# Tuning a nanobody against an archaeal phosphotyrosine protein phosphatase

The target is a phosphotyrosine protein phosphatase from Archaea; the sequence may be one domain of it.

Target sequence: MKLLFVCTANSDRSPTAEEVFKDKHETKSAGIFERSNTVLTRALIKWADKIFCMQEVHKEVALEIEPNAVDKIIVLGIEDIYSRGDPILIKELKKKVGKYLDLE

Starting nanobody: DVQLVESGGGVVQPGGSLRLSCVASGYVSSIVIIGWYRQAPGKEREKVAHIVLGSLLIYADSAKGRFTISRDESKNTVYLQMNSLRPEDTAAYYCRALSARTDRAYWGQGTLVTVSS

Structure prediction before any mutation:
Amino acid sequence: MKLLFVCTANSDRSPTAEEVFKDKHETKSAGIFERSNTVLTRALIKWADKIFCMQEVHKEVALEIEPNAVDKIIVLGIEDIYSRGDPILIKELKKKVGKYLDLE
Amino acid sequence: DVQLVESGGGVVQPGGSLRLSCVASGYVSSIVIIGWYRQAPGKEREKVAHIVLGSLLIYADSAKGRFTISRDESKNTVYLQMNSLRPEDTAAYYCRALSARTDRAYWGQGTLVTVSS
């Protein structure tokens, strides 16, 4: 399954999620700031089977770029309080993302 | 956390032009979408033109070819240049900004545009 993870700066939350799920899935991450390592694009949105946004703002930006993506976007509600690779962040990601992957 | 003040509305004849301004203040570095909505009498508020991620310009079909959104970063100002105005463009025009810092949208007070003979 092709999974896209979206956060603000593409520094901590989304790269952590990309790493956590890459063993079993094809994963990418993106940010919504112009200076992110990977900035969110329409091509990335179309590439993904599921899009995991950390917060509502990431979903709104994705839908402004590609309105047809609404049915494949899930908002996790993970705030910008974690460093990259934080064990608490990893546990939250496995819990919140895992239930959407187990249902498929 | 973000304040928006619109200006530039007024009364203009069909075929005329207006330029709206939206001055942003506060924590403006967090804005990821900024642009214009409008609400005509008896209608729902609708998107007009937006700047996404500082560079992607998105126009509603009703605005394409007649309206131009632009930004002056040094003044934290977003403009809507409206040309070839028609009576159906009559509406209150609102500036809206989406903040990545607060995960909220902020609205200006609106500026009234009236297009009539």

None of this was measured in a lab: the structures are computed models, and each change was called better or worse from how a structure prediction model rated the interface. Residues are numbered sequentially along each chain.

## CDR1 and CDR2 at the target's I32–E34 loop

The first step paired S30Y in CDR1 with L53V in CDR2. In the starting design, the binder's S30 only grazed the target's F33, while L53 lay against I32 and V61. When the two changes were introduced into the parent, predicted binding to the target improved, so both were carried forward. Y30 now rested on F33, and V53 reached I32, F33 and E34. A likely contributor is the aromatic ring that tyrosine offers F33, though the pair was not separated.

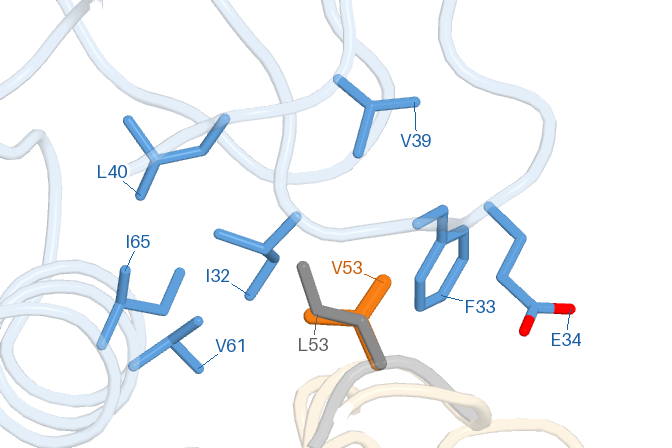
L53V near target residues I32, F33, E34, V39, L40, V61 and I65, with the old side chain in gray, the new one in orange and the target in blue. Throughout, dashed lines are the polar contacts of just the one model drawn; a bond that most other predictions lack is treated as absent in the text.

## CDR3 on the target's V57–E60 helix

This step combined S55D in CDR2 with L98I in CDR3. S55 sat at the edge of the target's E34, and L98 covered V57 and E60. Should both changes be made, recognition of the target was predicted to deteriorate badly, and the parent stayed as it was. The model could not place the variant reliably, so there are no new contacts to read. One plausible problem is the negative charge of D55 near E34, which is also negative.

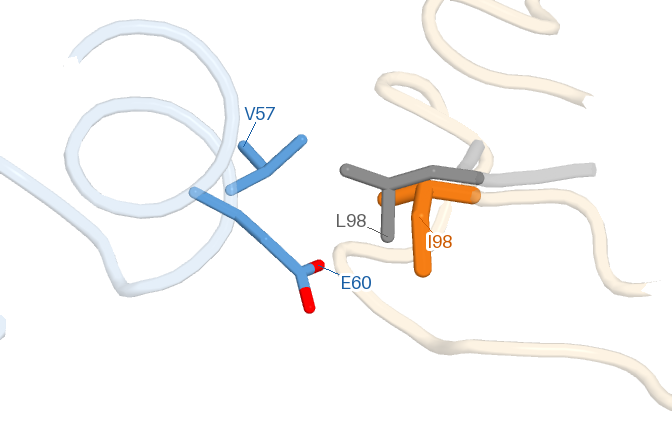
L98I near target residues V57 and E60.

Next came L56N in CDR2 with L98I and S99H in CDR3. L56 had been sitting against the target's I65, L98 against V57 and E60, and S99 at the fringe of V57. The thing to know about this trio is that it was predicted to weaken the interaction with the target, so it was dropped. N56 held no lasting contact, I98 kept E60 but lost V57, and H99 added nothing. Polar asparagine is probably a poor match for greasy I65, but the three changes can't be told apart.

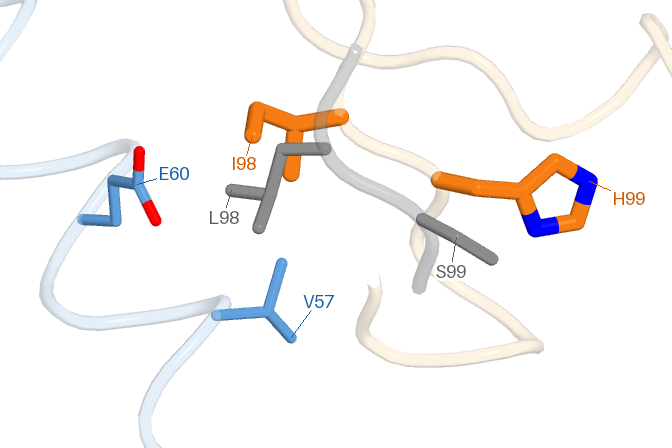
L98I and S99H near target residues V57 and E60.

R96L and L98H were then made together in CDR3. R96 formed a salt bridge with the target's E60, next to L98's contacts with V57 and E60. With both engineered into the binder, the target was expected to find it a looser partner, and the parent was kept. H98 still touched V57 and E60, but L96 touched nothing consistently. Losing a positive charge opposite E60 may have hurt; the pairing leaves that unproven.

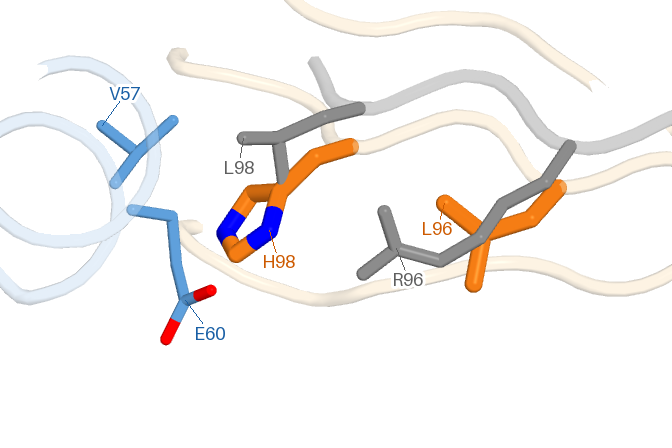
R96L and L98H near target residues V57 and E60.

The following step joined G54K in CDR2 to L98D in CDR3. G54 brushed the target's E34, and L98 again covered V57 and E60. When these were introduced into the parent, predicted binding to the target weakened severely, and neither was retained. The modelled placement was too uncertain to interpret. K54 has the right charge for E34, so the likelier suspect is D98, an acid replacing a greasy residue beside acidic E60.

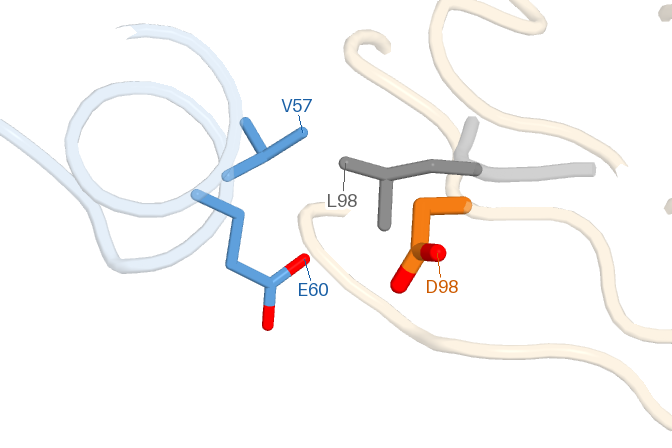
L98D near target residues V57 and E60.

## The CDR2 tip, with CDR1 and CDR3 alongside

V53L and S55T in CDR2 were tried with D103Q in CDR3. In the parent, V53 met the target's I32, F33 and E34, and S55 grazed E34. D103 touched E56 and V57 and hydrogen-bonded to their backbone. Should all three be made, recognition of the target was predicted to continue about the same, so the parent was not replaced. L53 returned to I32 and V61, T55 made no stable contact, and Q103 bonded to Q55 while touching V57. Similar contacts seem to have been exchanged for one another.

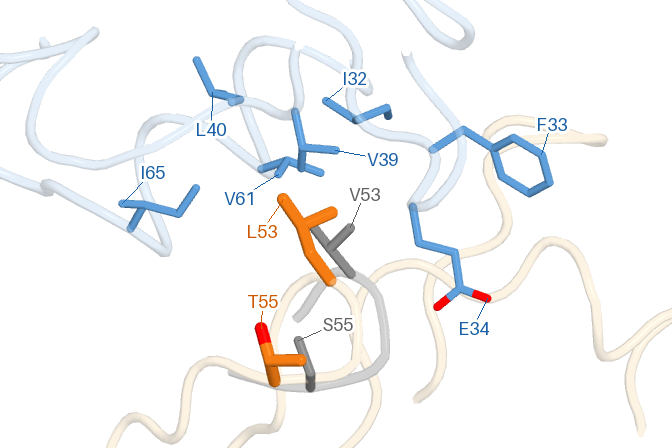
V53L and S55T near target residues I32, F33, E34, V39, L40, V61 and I65.

This step changed two CDR1 positions, S29Y and V32P. S29 only skimmed the target's F33, whereas V32 lay against I32, F33 and V61. The thing to know about the pair is that it was predicted to strengthen the interaction with the target, and both changes joined the parent. Y29 settled on F33, and P32 kept I32 and V61. Nearby, Y30 gained T8, V53 gained V39 and A100 gained V57. A second aromatic residue at F33 probably helped, although V32P came with it.

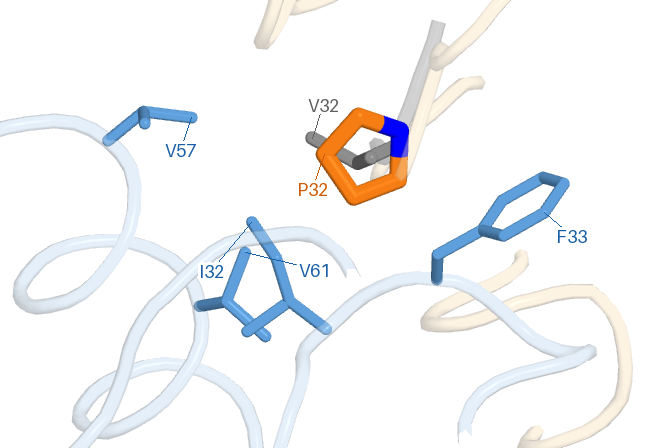
V32P near target residues I32, F33, V57 and V61.

V53L and S55T were then made again, without a CDR3 change, in the updated parent. V53 now touched the target's E34 and V39, and S55 had no stable partner. With both engineered in, the target was expected to find the binder an essentially unchanged partner, so the parent stood. L53 moved to I32 and V61, and T55 remained without a contact. Valine and leucine are both greasy, which may be why the swap mattered so little.

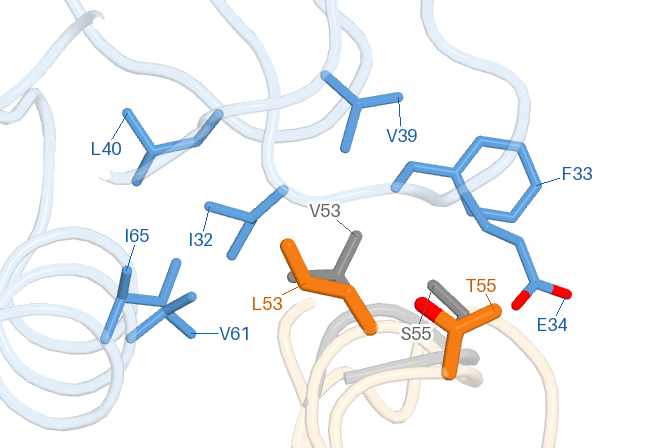
V53L and S55T near target residues I32, F33, E34, V39, L40, V61 and I65.

V53L also appeared with A100D in CDR3. V53 contacted the target's E34 and V39, and A100 lay against V57. When the pair was introduced into the parent, predicted binding to the target fell sharply, and it was rejected. L53 again found I32 and V61, while D100 left V57 and hydrogen-bonded to T8. Y29 lost F33. Since V53L had looked harmless alongside S55T, suspicion falls on A100D, which put a charge where a small nonpolar residue had been.

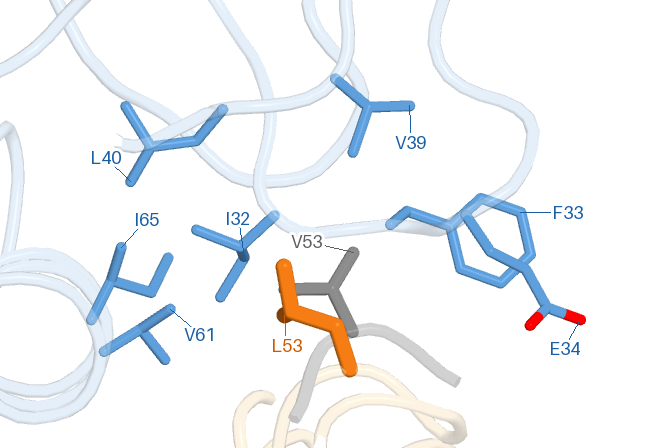
V53L near target residues I32, F33, E34, V39, L40, V61 and I65.

## CDR1 tyrosine and CDR3 leucine

Y29F in CDR1 was combined with L98Q in CDR3. Y29 rested on the target's F33, and L98 on V57 and E60. Should both be made, recognition of the target was predicted to deteriorate, so the parent was unchanged. F29 lost its steady contact with F33. Q98 still reached V57 and E60, but I33 let go of E64. Polar glutamine probably suits V57 less well than leucine does, though Y29F may share the blame.

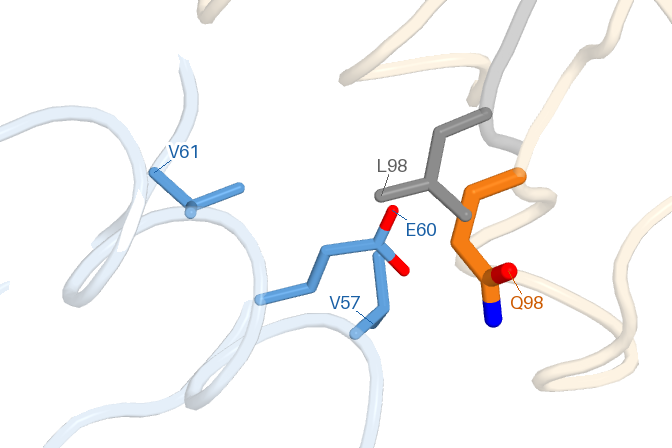
L98Q near target residues V57, E60 and V61.

## CDR2 at the target's I65, and CDR3 beside it

L56T in CDR2 and S99T in CDR3 formed the next pair. L56 covered the target's I65, and S99 just skimmed V57. The thing to know about these changes is that together they were predicted to weaken the interaction with the target drastically, and they were discarded. T56 gave up I65 for a faint brush with R42, T99 did no more than S99 had, and the salt bridge from the binder's R71 to E34 disappeared. Threonine is smaller and more polar than leucine, a likely handicap at I65.

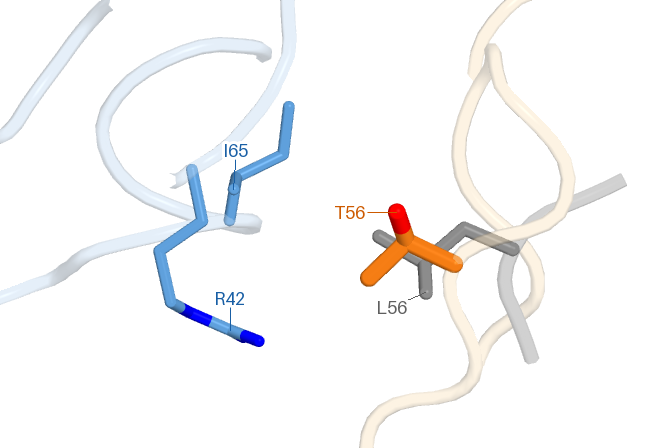
L56T near target residues R42 and I65.

H50A in CDR2 was made with L98P and S99A in CDR3. H50 hydrogen-bonded to the target's E64, L98 touched V57 and E60, and S99 stayed at the margin of V57. With all three engineered in, the target was expected to find the binder a far looser partner, and the parent remained. The pose was too doubtful to yield contacts. Alanine cannot replace histidine's side-chain hydrogen bond, which may be part of the cost.

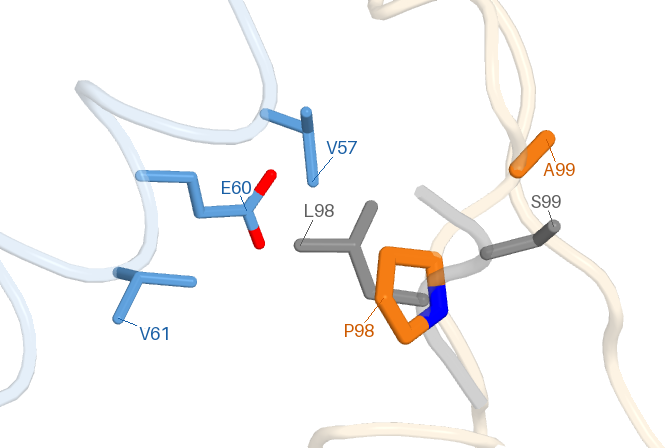
L98P and S99A, laid onto the earlier design's pose, near target residues V57, E60 and V61.

L56I in CDR2 was joined by R96Y and D103N in CDR3. L56 sat on the target's I65, R96 held its salt bridge with E60, and D103 touched V57 and hydrogen-bonded to its backbone. When the three were introduced into the parent, predicted binding to the target improved, and all were carried forward. I56 stayed on I65 and N103 on V57, but Y96 had no stable contact and the salt bridge was gone. The contacts don't explain the gain, since more were lost than won.

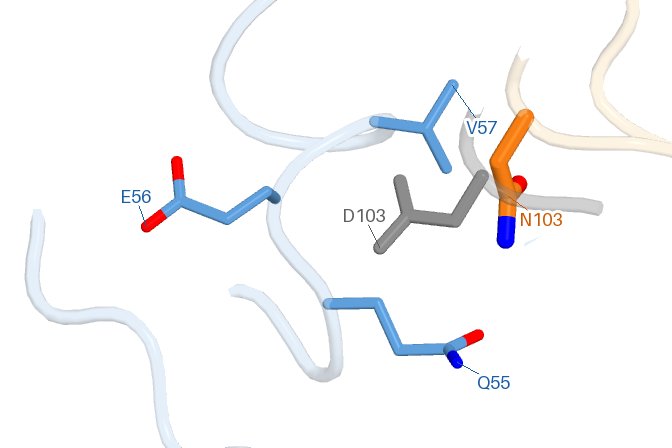
D103N near target residues Q55, E56 and V57.

I58Y in CDR2 was then paired with L98P in CDR3. I58 skirted the target's R42, E64 and I65, and L98 lay on V57. Should both be made, recognition of the target was predicted to deteriorate severely, so neither was adopted. Again the model gave no trustworthy placement. Proline's rigidity may have disturbed CDR3, but I58Y could equally be at fault.

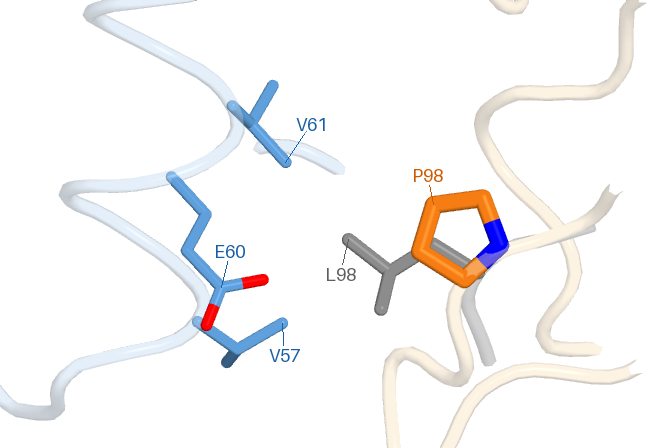
L98P, laid onto the earlier design's pose, near target residues V57, E60 and V61.

G54A and I56L both fell in CDR2. G54 lightly met the target's E34, and I56 covered I65. The thing to know about this pair is that it was predicted to weaken the interaction with the target, and the parent kept its glycine and isoleucine. A54 made firmer contact with E34, L56 stayed on I65, and L98 even regained E60. Nothing in those contacts accounts for the loss.

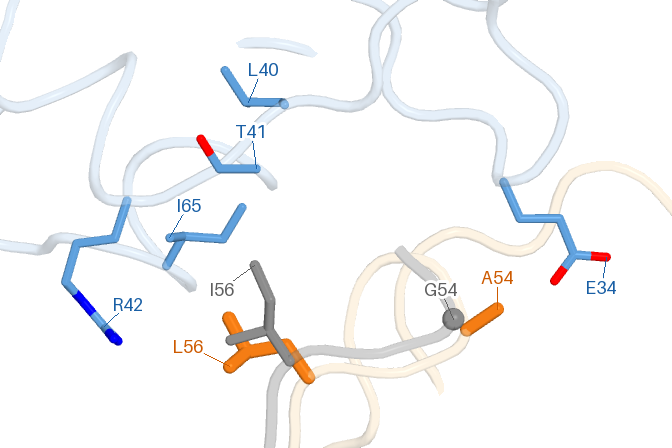
G54A and I56L near target residues E34, L40, T41, R42 and I65.

This step put G54L and I58Q in CDR2 with N103D in CDR3. G54 and I58 made only light contacts, with E34 and with R42, E64 and I65 respectively, while N103 lay on V57. With these engineered in, the target was expected to find the binder a much looser partner, and the parent held. L54 pressed on E34, Q58 did as little as I58, and D103 bonded to V57's backbone. H50 lost its packing against E64, and R71 lost its salt bridge with E34. Losing that charge pairing may have contributed.

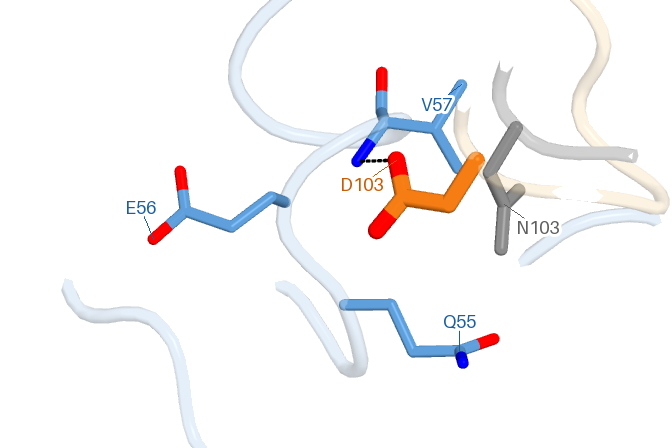
N103D near target residues Q55, E56 and V57.

## CDR1 at F33, and its neighbors

Y29H and Y30E replaced both CDR1 tyrosines, each of which rested on the target's F33. When they were introduced into the parent, predicted binding to the target weakened, and the tyrosines stayed. H29 only grazed F33, though E30 still touched it. A charged glutamate is probably a poorer companion for an aromatic ring than tyrosine, but the two changes were not separated.

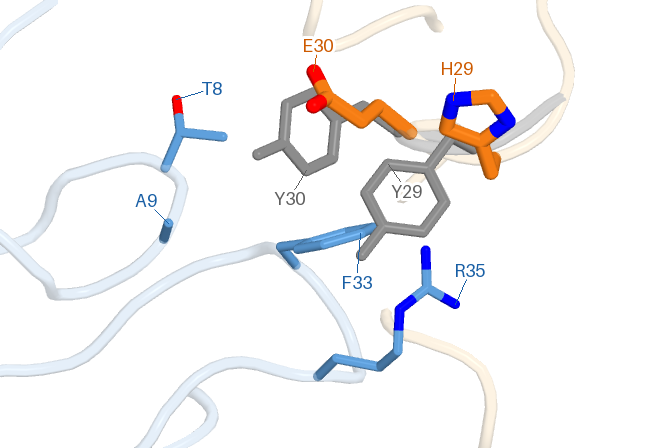
Y29H and Y30E near target residues T8, A9, F33 and R35.

Y29H was also made with Y30W and P32M, all in CDR1. The tyrosines lay on the target's F33, and P32 on I32 and V61. Should all three be made, recognition of the target was predicted to deteriorate greatly, and the parent was retained. H29 again skimmed F33, W30 shifted to T8, and M32 touched I32 and F33. Weaker tyrosine-like cover over F33 is a reasonable suspect; being aromatic was evidently not enough for W30 to keep that contact.

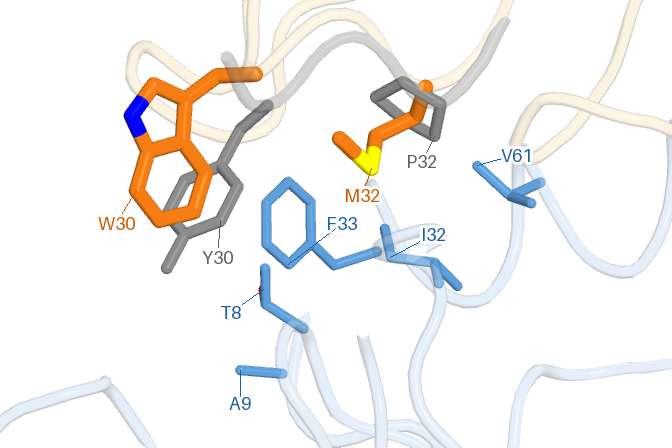
Y30W and P32M near target residues T8, A9, I32, F33 and V61.

P32T in CDR1, G54R in CDR2 and N103D in CDR3 were made together. P32 touched the target's I32 and V61, G54 brushed E34, and N103 lay on V57. The thing to know about this set is that it was predicted to weaken the interaction with the target heavily, so the parent stood. T32 hydrogen-bonded to I32's backbone, R54 formed a salt bridge with E34, and D103 stayed on V57. Those contacts look favorable, so they don't explain the result.

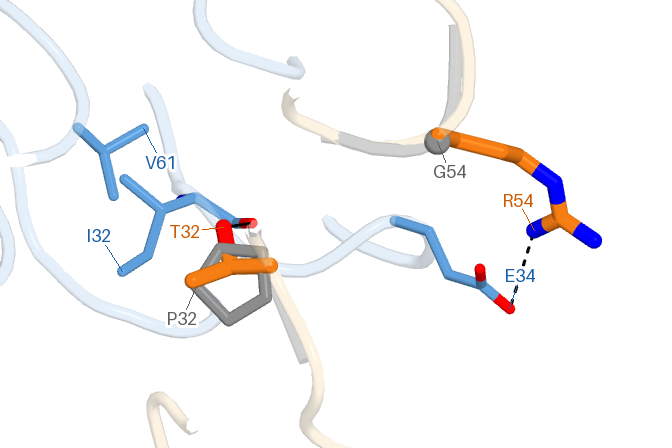
P32T and G54R near target residues I32, E34 and V61.

## The final interface

The best design overall was the parent from the step that added L56I, R96Y and D103N. It also carried S29Y, S30Y, V32P and L53V, and was predicted to be far better than the start, with moderate confidence in its interface.

Final nanobody: DVQLVESGGGVVQPGGSLRLSCVASGYVYYIPIIGWYRQAPGKEREKVAHIVVGSILIYADSAKGRFTISRDESKNTVYLQMNSLRPEDTAAYYCYALSARTNRAYWGQGTLVTVSS

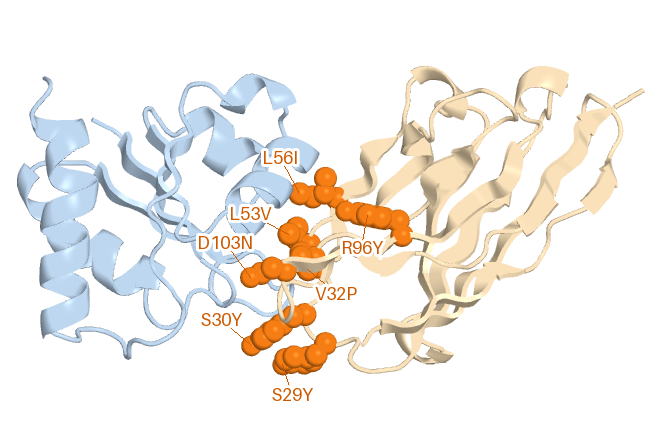
The whole final complex, with the target in pale blue, the binder in pale orange and the side chains that differ from the start as orange spheres.

## What this target wants from a binder

The predictions favor tyrosines at binder positions 29 and 30, over the target's F33. Every replacement tried there came in a losing combination. Proline at 32 fits beside I32 and V61, while position 53 seems to accept either valine or leucine.

Position 56 wants a greasy side chain against I65. Both polar replacements were in losing sets, and isoleucine has a tentative edge over leucine. L98 looks worth keeping on V57: isoleucine, histidine, aspartate, glutamine and proline all appeared in losing sets, though never alone.

Around the target's acidic residues, the final model has K47 and H50 meeting E64 and R71 meeting E34. Keeping them is sensible, although only H50 was tested, and not by itself. The salt bridge from R96 to E60 appears dispensable in the right company. Asparagine at 103 is favored, with less certainty.

The predictions advise against acids at positions 98 and 100, and against filling G54: alanine, leucine, lysine and arginine all came in losing sets, even when arginine paired with E34. An added contact is not, by itself, a predicted improvement.